Tuning a Helical Minibinder for a PadR Family Regulator

A tyrosine stands out from one helix of the target, a transcription regulator PadR N-terminal domain-containing protein, offering both an aromatic ring and a hydroxyl group. Around it runs a largely hydrophobic surface edged with charged residues. Here a 63-residue minibinder is varied against that surface. Every structure and every effect on binding described below is a computed prediction, not a measurement.

Target sequence: MPFCCDMRGMLSFQILWLLSKRPMNGQEICREIARRKGRGPTPGTIYPALKELRKRGLVRMERAGRETRHSLSERGREGLDKACRYFISAFGEILAEYGKFLEKGARISEGKSSP

Starting binder: NKKKFRRLEKKFNRILRKLQKILKKDDEYTKEDVEKVDRYIDQLIHIFSQLLILIMNGEAPDQ

The two are predicted to dock like this:
């Protein structure tokens, strides 16, 4: 299924999160996202996202000999911290409620252990 | 863009309340309920992605 272009904020969030771990080049970022989600962004998606993050001052790019590496700027770390806090605030309660919803559906679809 | 953030947040919270009302239902879930849950979650994710851009760029209200 094609991805909606409105999902750039989620991709940007994932990029900042990964770069908070260590500096990475674009290929490493794509590989890490693919490993976590089973499907990663293409070069045609990741490099424009990185360019926009650099333009906004959230990510730095360094040329280290044979390749480029991206790292989180101070502003990028501040933005990531705010995004993480907002995510917890916005989704904390509903995650618990959705878990109960899935439990009910799982019981129904699984069938009852009795008769 | 504090105005844009507030508009998106209002829309997000409105859809969130609709979703929570279904999730907290005591009765059995209907097929319509399941379809609404899926639709509301998709809407929330798309709005949230836009909120994330504003937050990470420092364009959200401070408080």
């Amino acid at each position: 299924m094609p991805f909606c272009c409105d999902m750039r904020g989620m991709l940007s969030f994932q990029i900042l999160w990964l770069l908070s771990k260590r500096p990475m080049n674009g290929q490493e970022i794509c590989r890490e996202i693919a490993r976590r989600k089973g499907r990663g962004p293409t070069p045609g998606t990741i490099y424009p996202a990185l360019k926009e993050l650099r333009k906004r001052g959230l990510v730095r790019m360094e040329r280290a000999g044979r390749e480029t590496r991206h790292s989180l700027s101070e502003r990028g770390r501040e933005g990531l911290d705010k995004a993480c806090r907002y995510f917890i605030s916005a989704f904390g309660e509903i995650l618990a409620e959705y878990g109960k919803f899935l439990e009910k559906g799982a019981r129904i679809s699984e069938g009852k252990s009795s008769p | 863009n504090k105005k844009k953030f507030r508009r998106l947040e209002k829309k997000f919270n409105r859809i969130l309340r609709k979703l929570q009302k279904i999730l907290k239902k005591d009765d059995e879930y209907t097929k319509e309920d399941v379809e609404k849950v899926d639709r509301y979650i998709d809407q929330l994710i798309h709005i949230f992605s836009q909120l994330l851009i504003l937050i990470m760029n420092g364009e959200a209200p401070d408080q």

The tyrosine is the target's Y86, and both binder helices touch it. The first continues along target I94 and E97, while the second stretches from target F101 past M7 to F13. Each trial alters the template, meaning the best design so far, and is compared with it.

Problem: What does M56F, near the end of the binder's second helix, do?

Solution: Predicted binding is stronger. The methionine rests against target S12, F13 and L16, and phenylalanine keeps those neighbours while reaching L58, G79 and A83. A broad, rigid ring probably fills this hollow more completely than a slim, flexible chain. Binder F48 also gains contact with target M10 and A90. M56F enters the template.

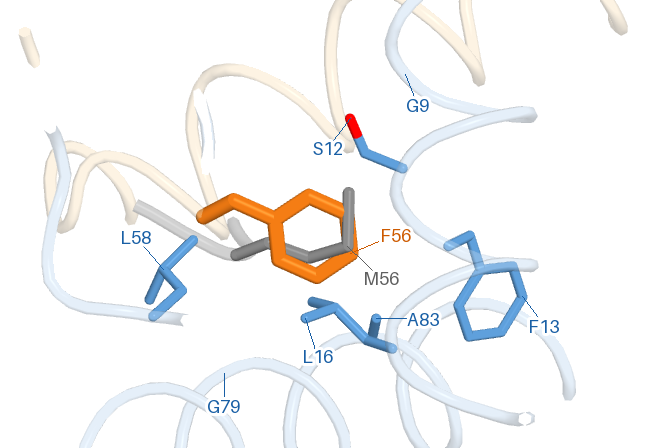
M56F, with the old side chain in gray, the new one in orange, and target residues including F13, L16, L58 and A83 in blue. Here and below, any dashes link polar atoms that lie close in one sampled model; the text goes by what most predictions agree on, which may be fewer bonds.

Problem: How does F12Y fare in the binder's first helix?

Solution: It ranks lower and is dropped. Either ring lies against target A90 and F91, and tyrosine adds a hydrogen bond to the A90 backbone. That bond may not repay the cost of taking a hydroxyl out of water and into a greasy patch.

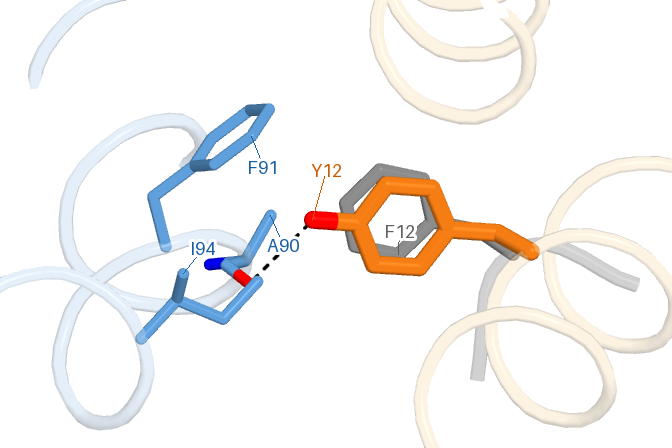
F12Y beside target A90, F91 and I94.

Problem: What happens when the binder takes F5R, Q20N and L52P together?

Solution: Predicted binding is far weaker, and the variant cannot be placed reliably on the target. In the template, which stays, F5 touches target Y86, Q20 hydrogen bonds to target E93 and E97, and L52 sits among target G9, M10, F13 and A83. Proline tends to break helices, making L52P a natural suspect, but this trial cannot separate the substitutions.

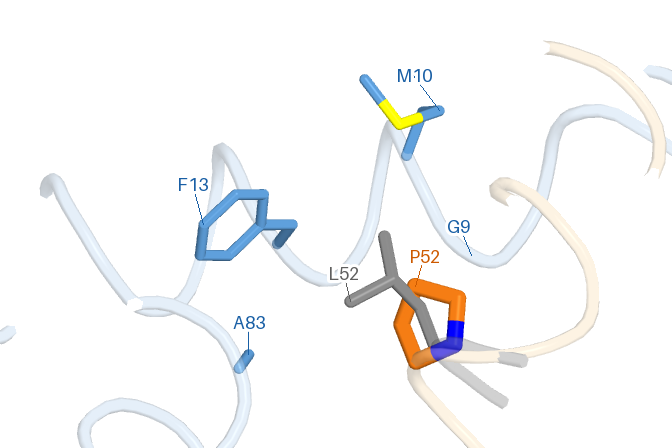
L52P, with the variant laid onto the earlier design's pose, near target G9, M10, F13 and A83.

Problem: Does L51Q, in the binder's second helix, make a difference?

Solution: It is expected to help. Leucine only leans against target Y86, whereas glutamine also hydrogen bonds to it, plausibly a better match for a partly polar partner. Among other shifts, binder E9 gives up its own bond to Y86 and binder L44 meets target F91. L51Q is carried forward.

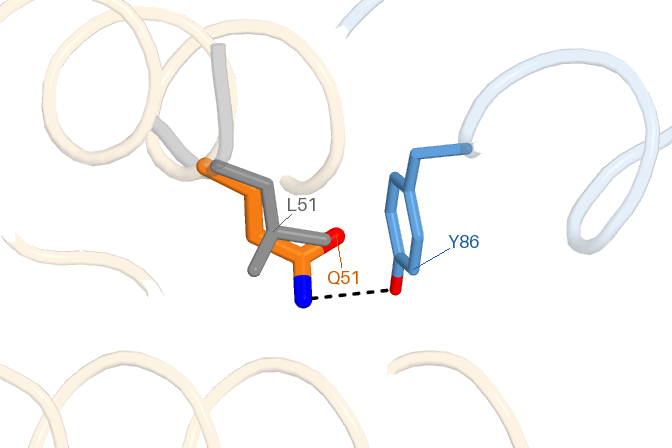
L51Q next to target Y86.

Problem: What comes of I41L, earlier in the same helix?

Solution: Predicted binding is essentially unchanged, so the template keeps isoleucine. Both side chains contact target Y98, which seems to accept either shape of hydrophobic partner.

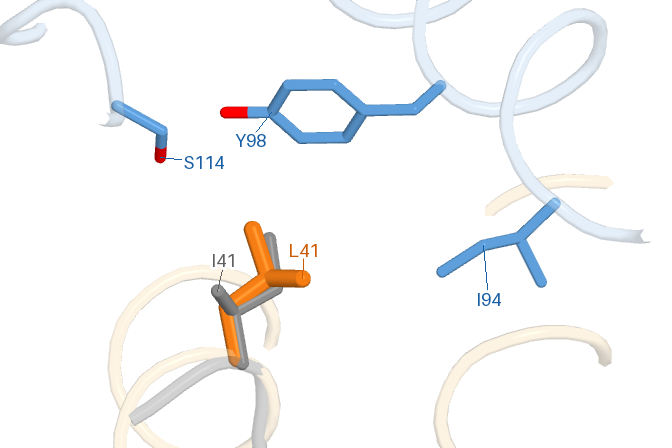
I41L with target I94, Y98 and S114.

Problem: How does the binder respond to Q51Y?

Solution: It ranks far lower, and glutamine stays. The new ring touches target Y86, but the hydrogen bond is gone. Leucine also lacks that bond and also trails glutamine, which suggests that it matters, though tyrosine's bulk may add to the penalty.

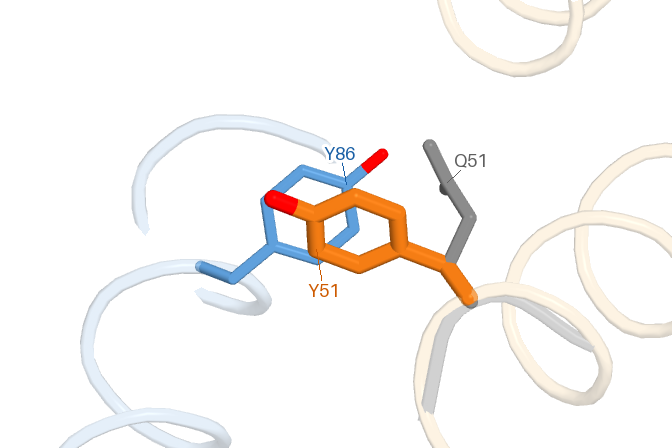
Q51Y beside target Y86.

Problem: What if Q51Y comes with the binder loop substitutions D26N and D62T?

Solution: Predicted binding is again greatly reduced, and none is kept. Before and after, binder position 26 has no lasting target contact and position 62 only grazes target K82. The hydrogen bond to target Y86 disappears, as does binder F5's contact with that ring. Since Q51Y alone causes a large drop, it is the likeliest cause here.

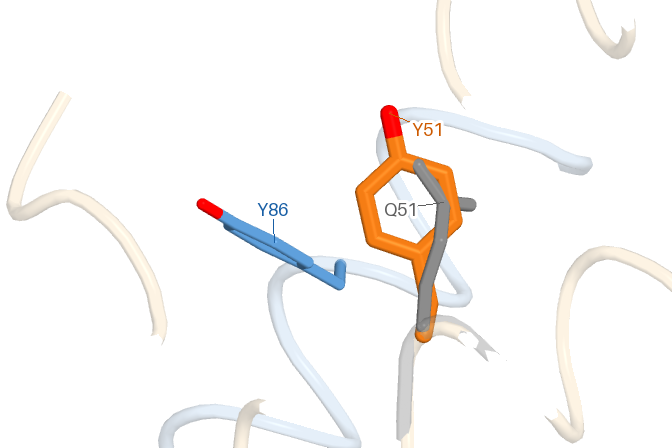
Q51Y in the combined variant, with target Y86.

Problem: Where does N57E, at the end of the binder's second helix, rank?

Solution: It ranks about level with the template and is not adopted. A hydrogen bond to target R56 becomes a salt bridge, and binder D62 forms another with target K82. Water competes well for charged groups, which may explain why these pairs bring no clear gain.

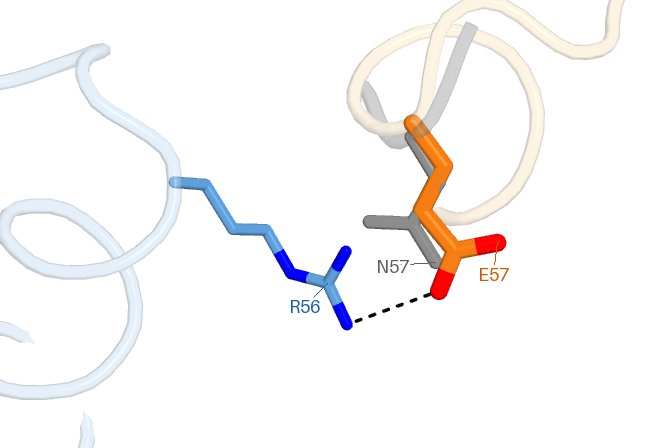
N57E next to target R56.

Problem: What is the effect of F5Q, near the start of the binder?

Solution: It is expected to hurt. Phenylalanine sits against target Y86, while glutamine hardly reaches it. The tyrosine apparently prefers a broad nonpolar partner at this position, even though glutamine suits binder position 51. F5 remains.

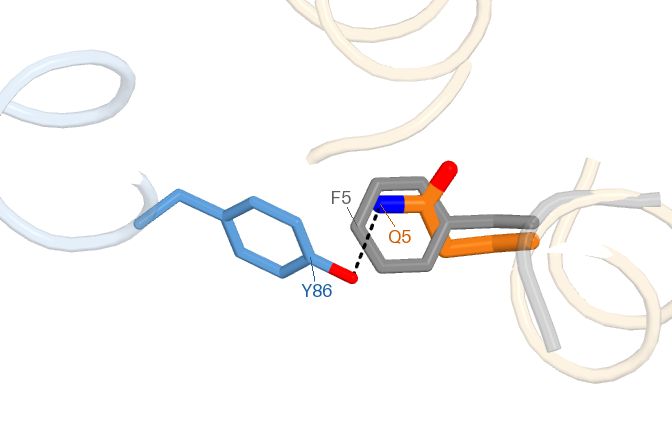
F5Q with target Y86.

Problem: How does Q20Y, in the binder's first helix, compare?

Solution: Predicted binding holds about steady, and the template stands. Glutamine's hydrogen bonds to target E93 and E97 give way to a ring lying against E93 and I94. Binder K24 also moves its salt bridge from E97 to E93, so gains and losses may roughly cancel.

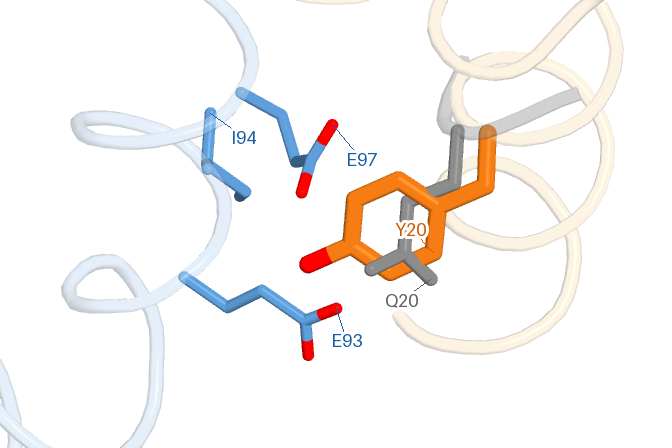
Q20Y among target E93, I94 and E97.

Problem: What do the binder substitutions L16A, K24R and I41L do as a group?

Solution: Predicted binding is improved, and all three join the template. Lysine at position 24 pairs with target E97, while arginine, with its wider charged tip, bridges both E93 and E97. Alanine at position 16 gives up most of leucine's contact with target I94, and position 41 still meets target Y98. Arginine is an appealing explanation, and I41L alone is neutral, but neither K24R nor L16A is tested separately, so the credit belongs to the group.

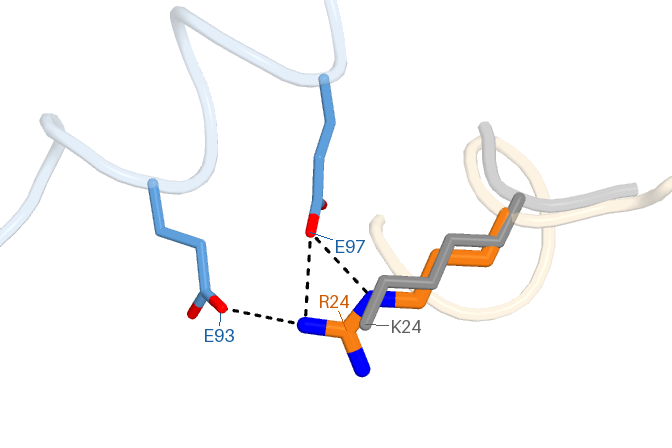
K24R beside target E93 and E97.

Problem: Does S49N, in the binder's second helix, shift the ranking?

Solution: The ranking hardly moves, so serine stays. Both residues hydrogen bond to the target backbone at D6, G9 and M10, so either small polar side chain seems able to do the job. Asparagine adds packing with target M10, while binder H46 and I53 lose touch with target D6 and R8, respectively.

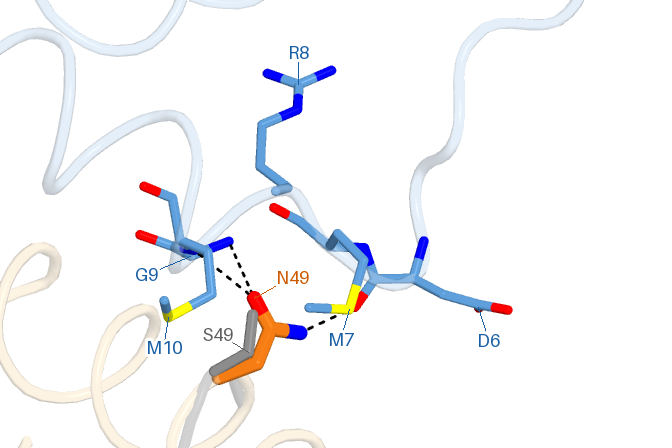
S49N with target D6, M7, R8, G9 and M10.

Problem: What follows from combining R24H, V34Y and F56S in the binder?

Solution: Predicted binding is much weaker, and the set is discarded. Serine hydrogen bonds to target R56 but vacates the hollow around target F13, L16 and L58. Histidine trades arginine's salt bridges for a hydrogen bond to target E97, and tyrosine keeps valine's contact with target F101 while adding G105. The emptied hollow and lost charge pairs are both plausible causes, though neither is isolated.

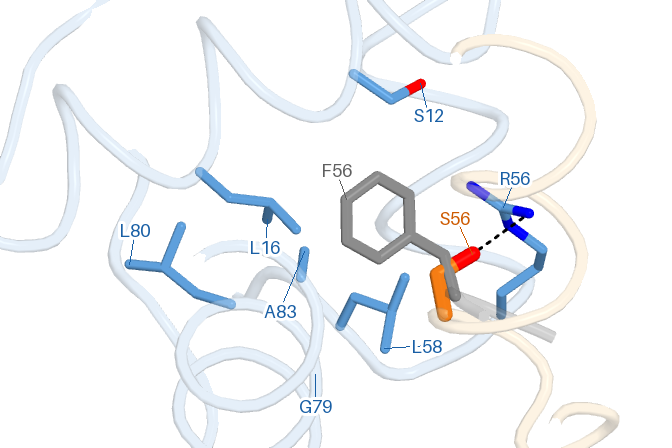
F56S near target residues including S12, L16, R56 and L58.

Problem: How does Q20E play out in the binder?

Solution: It leaves predicted binding about the same and is not kept. Glutamate loses glutamine's hydrogen bonds to target E93 and E97 and puts a negative charge close to E93. These contacts would suggest a penalty, so they do not explain the result.

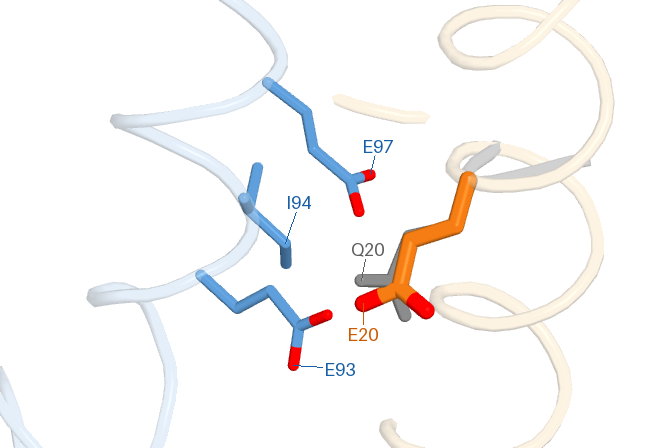
Q20E with target E93, I94 and E97.

Problem: What does L52A do in the binder's second helix?

Solution: The variant ranks about even with the template, which retains leucine. Alanine still touches target G9 but no longer reaches M10, F13 or A83, so those contacts appear dispensable. Alanine also suits helices, which hints that any harm from the earlier L52P comes through the backbone.

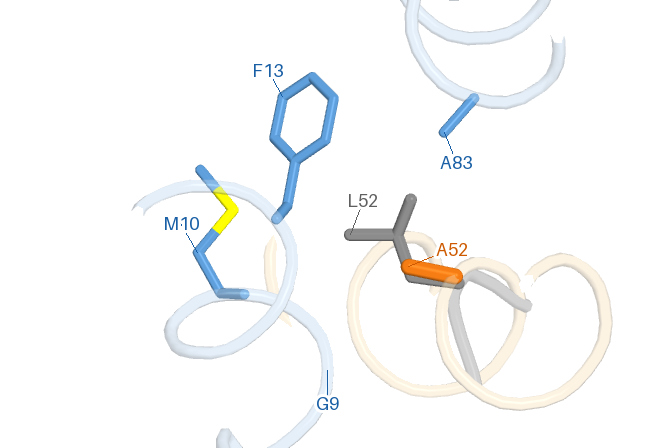
L52A beside target G9, M10, F13 and A83.

Problem: How does the binder fare with Q20L, L23H and F56E?

Solution: It ranks far lower, leaving the template as it is. Glutamate forms a salt bridge with target R56 and still touches target L16 and L58, but loses the rest of the ring's contacts. Histidine at position 23 loses target Y98, and leucine at position 20 keeps packing but cannot form glutamine's hydrogen bonds. A charge in the hydrophobic hollow is probably costly, although the other substitutions may share the blame.

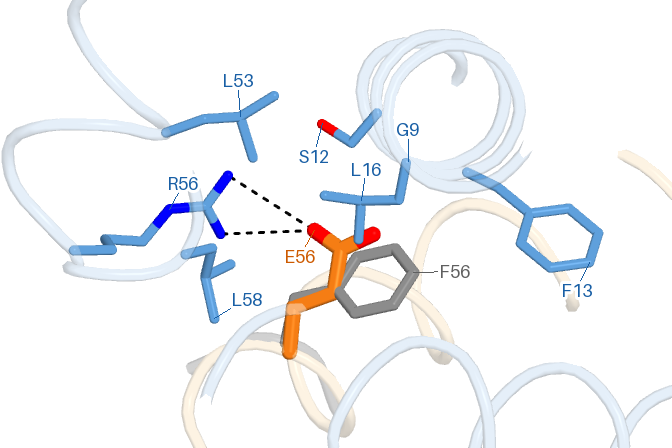
F56E near target residues including F13, L16, R56 and L58.

The best design overall carries L16A, K24R, I41L, L51Q and M56F. Its predicted binding is far stronger than that of the starting binder, and its interface is modelled with confidence.

Final binder: NKKKFRRLEKKFNRIARKLQKILRKDDEYTKEDVEKVDRYLDQLIHIFSQQLILIFNGEAPDQ

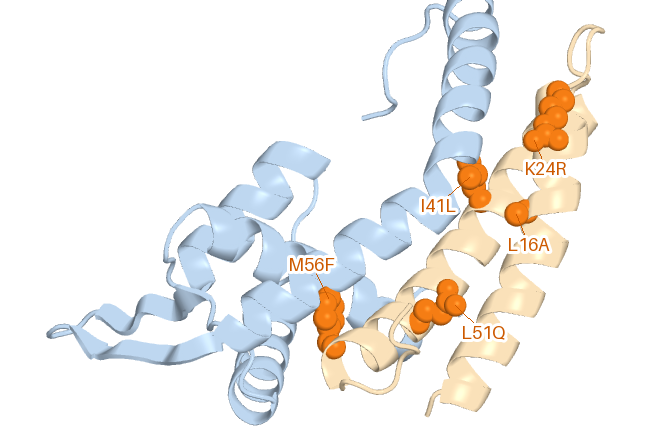
The whole final complex, with the target in pale blue, the binder in pale orange, and side chains that differ from the start as orange spheres.

For this target, the predictions favor a hydrophobic binder face with a few well-placed polar groups. The clearest preferences are phenylalanine at binder position 56 for the hollow by target F13 and L58, phenylalanine at 12 against target A90 and F91, and phenylalanine at 5 with glutamine at 51 around target Y86. Arginine at binder position 24 appears to suit target E93 and E97, though that evidence comes from combined substitutions. Binder F48 and L23 are also well embedded in the modelled interface, but neither is varied alone.

There is more freedom at binder positions 20, 41, 49, 52 and 57, where the single substitutions tried change little. The predictions argue against tyrosine at 12 or 51 and glutamine at 5. More tentatively, they also disfavor a small polar or acidic residue at 56 and proline within the second helix.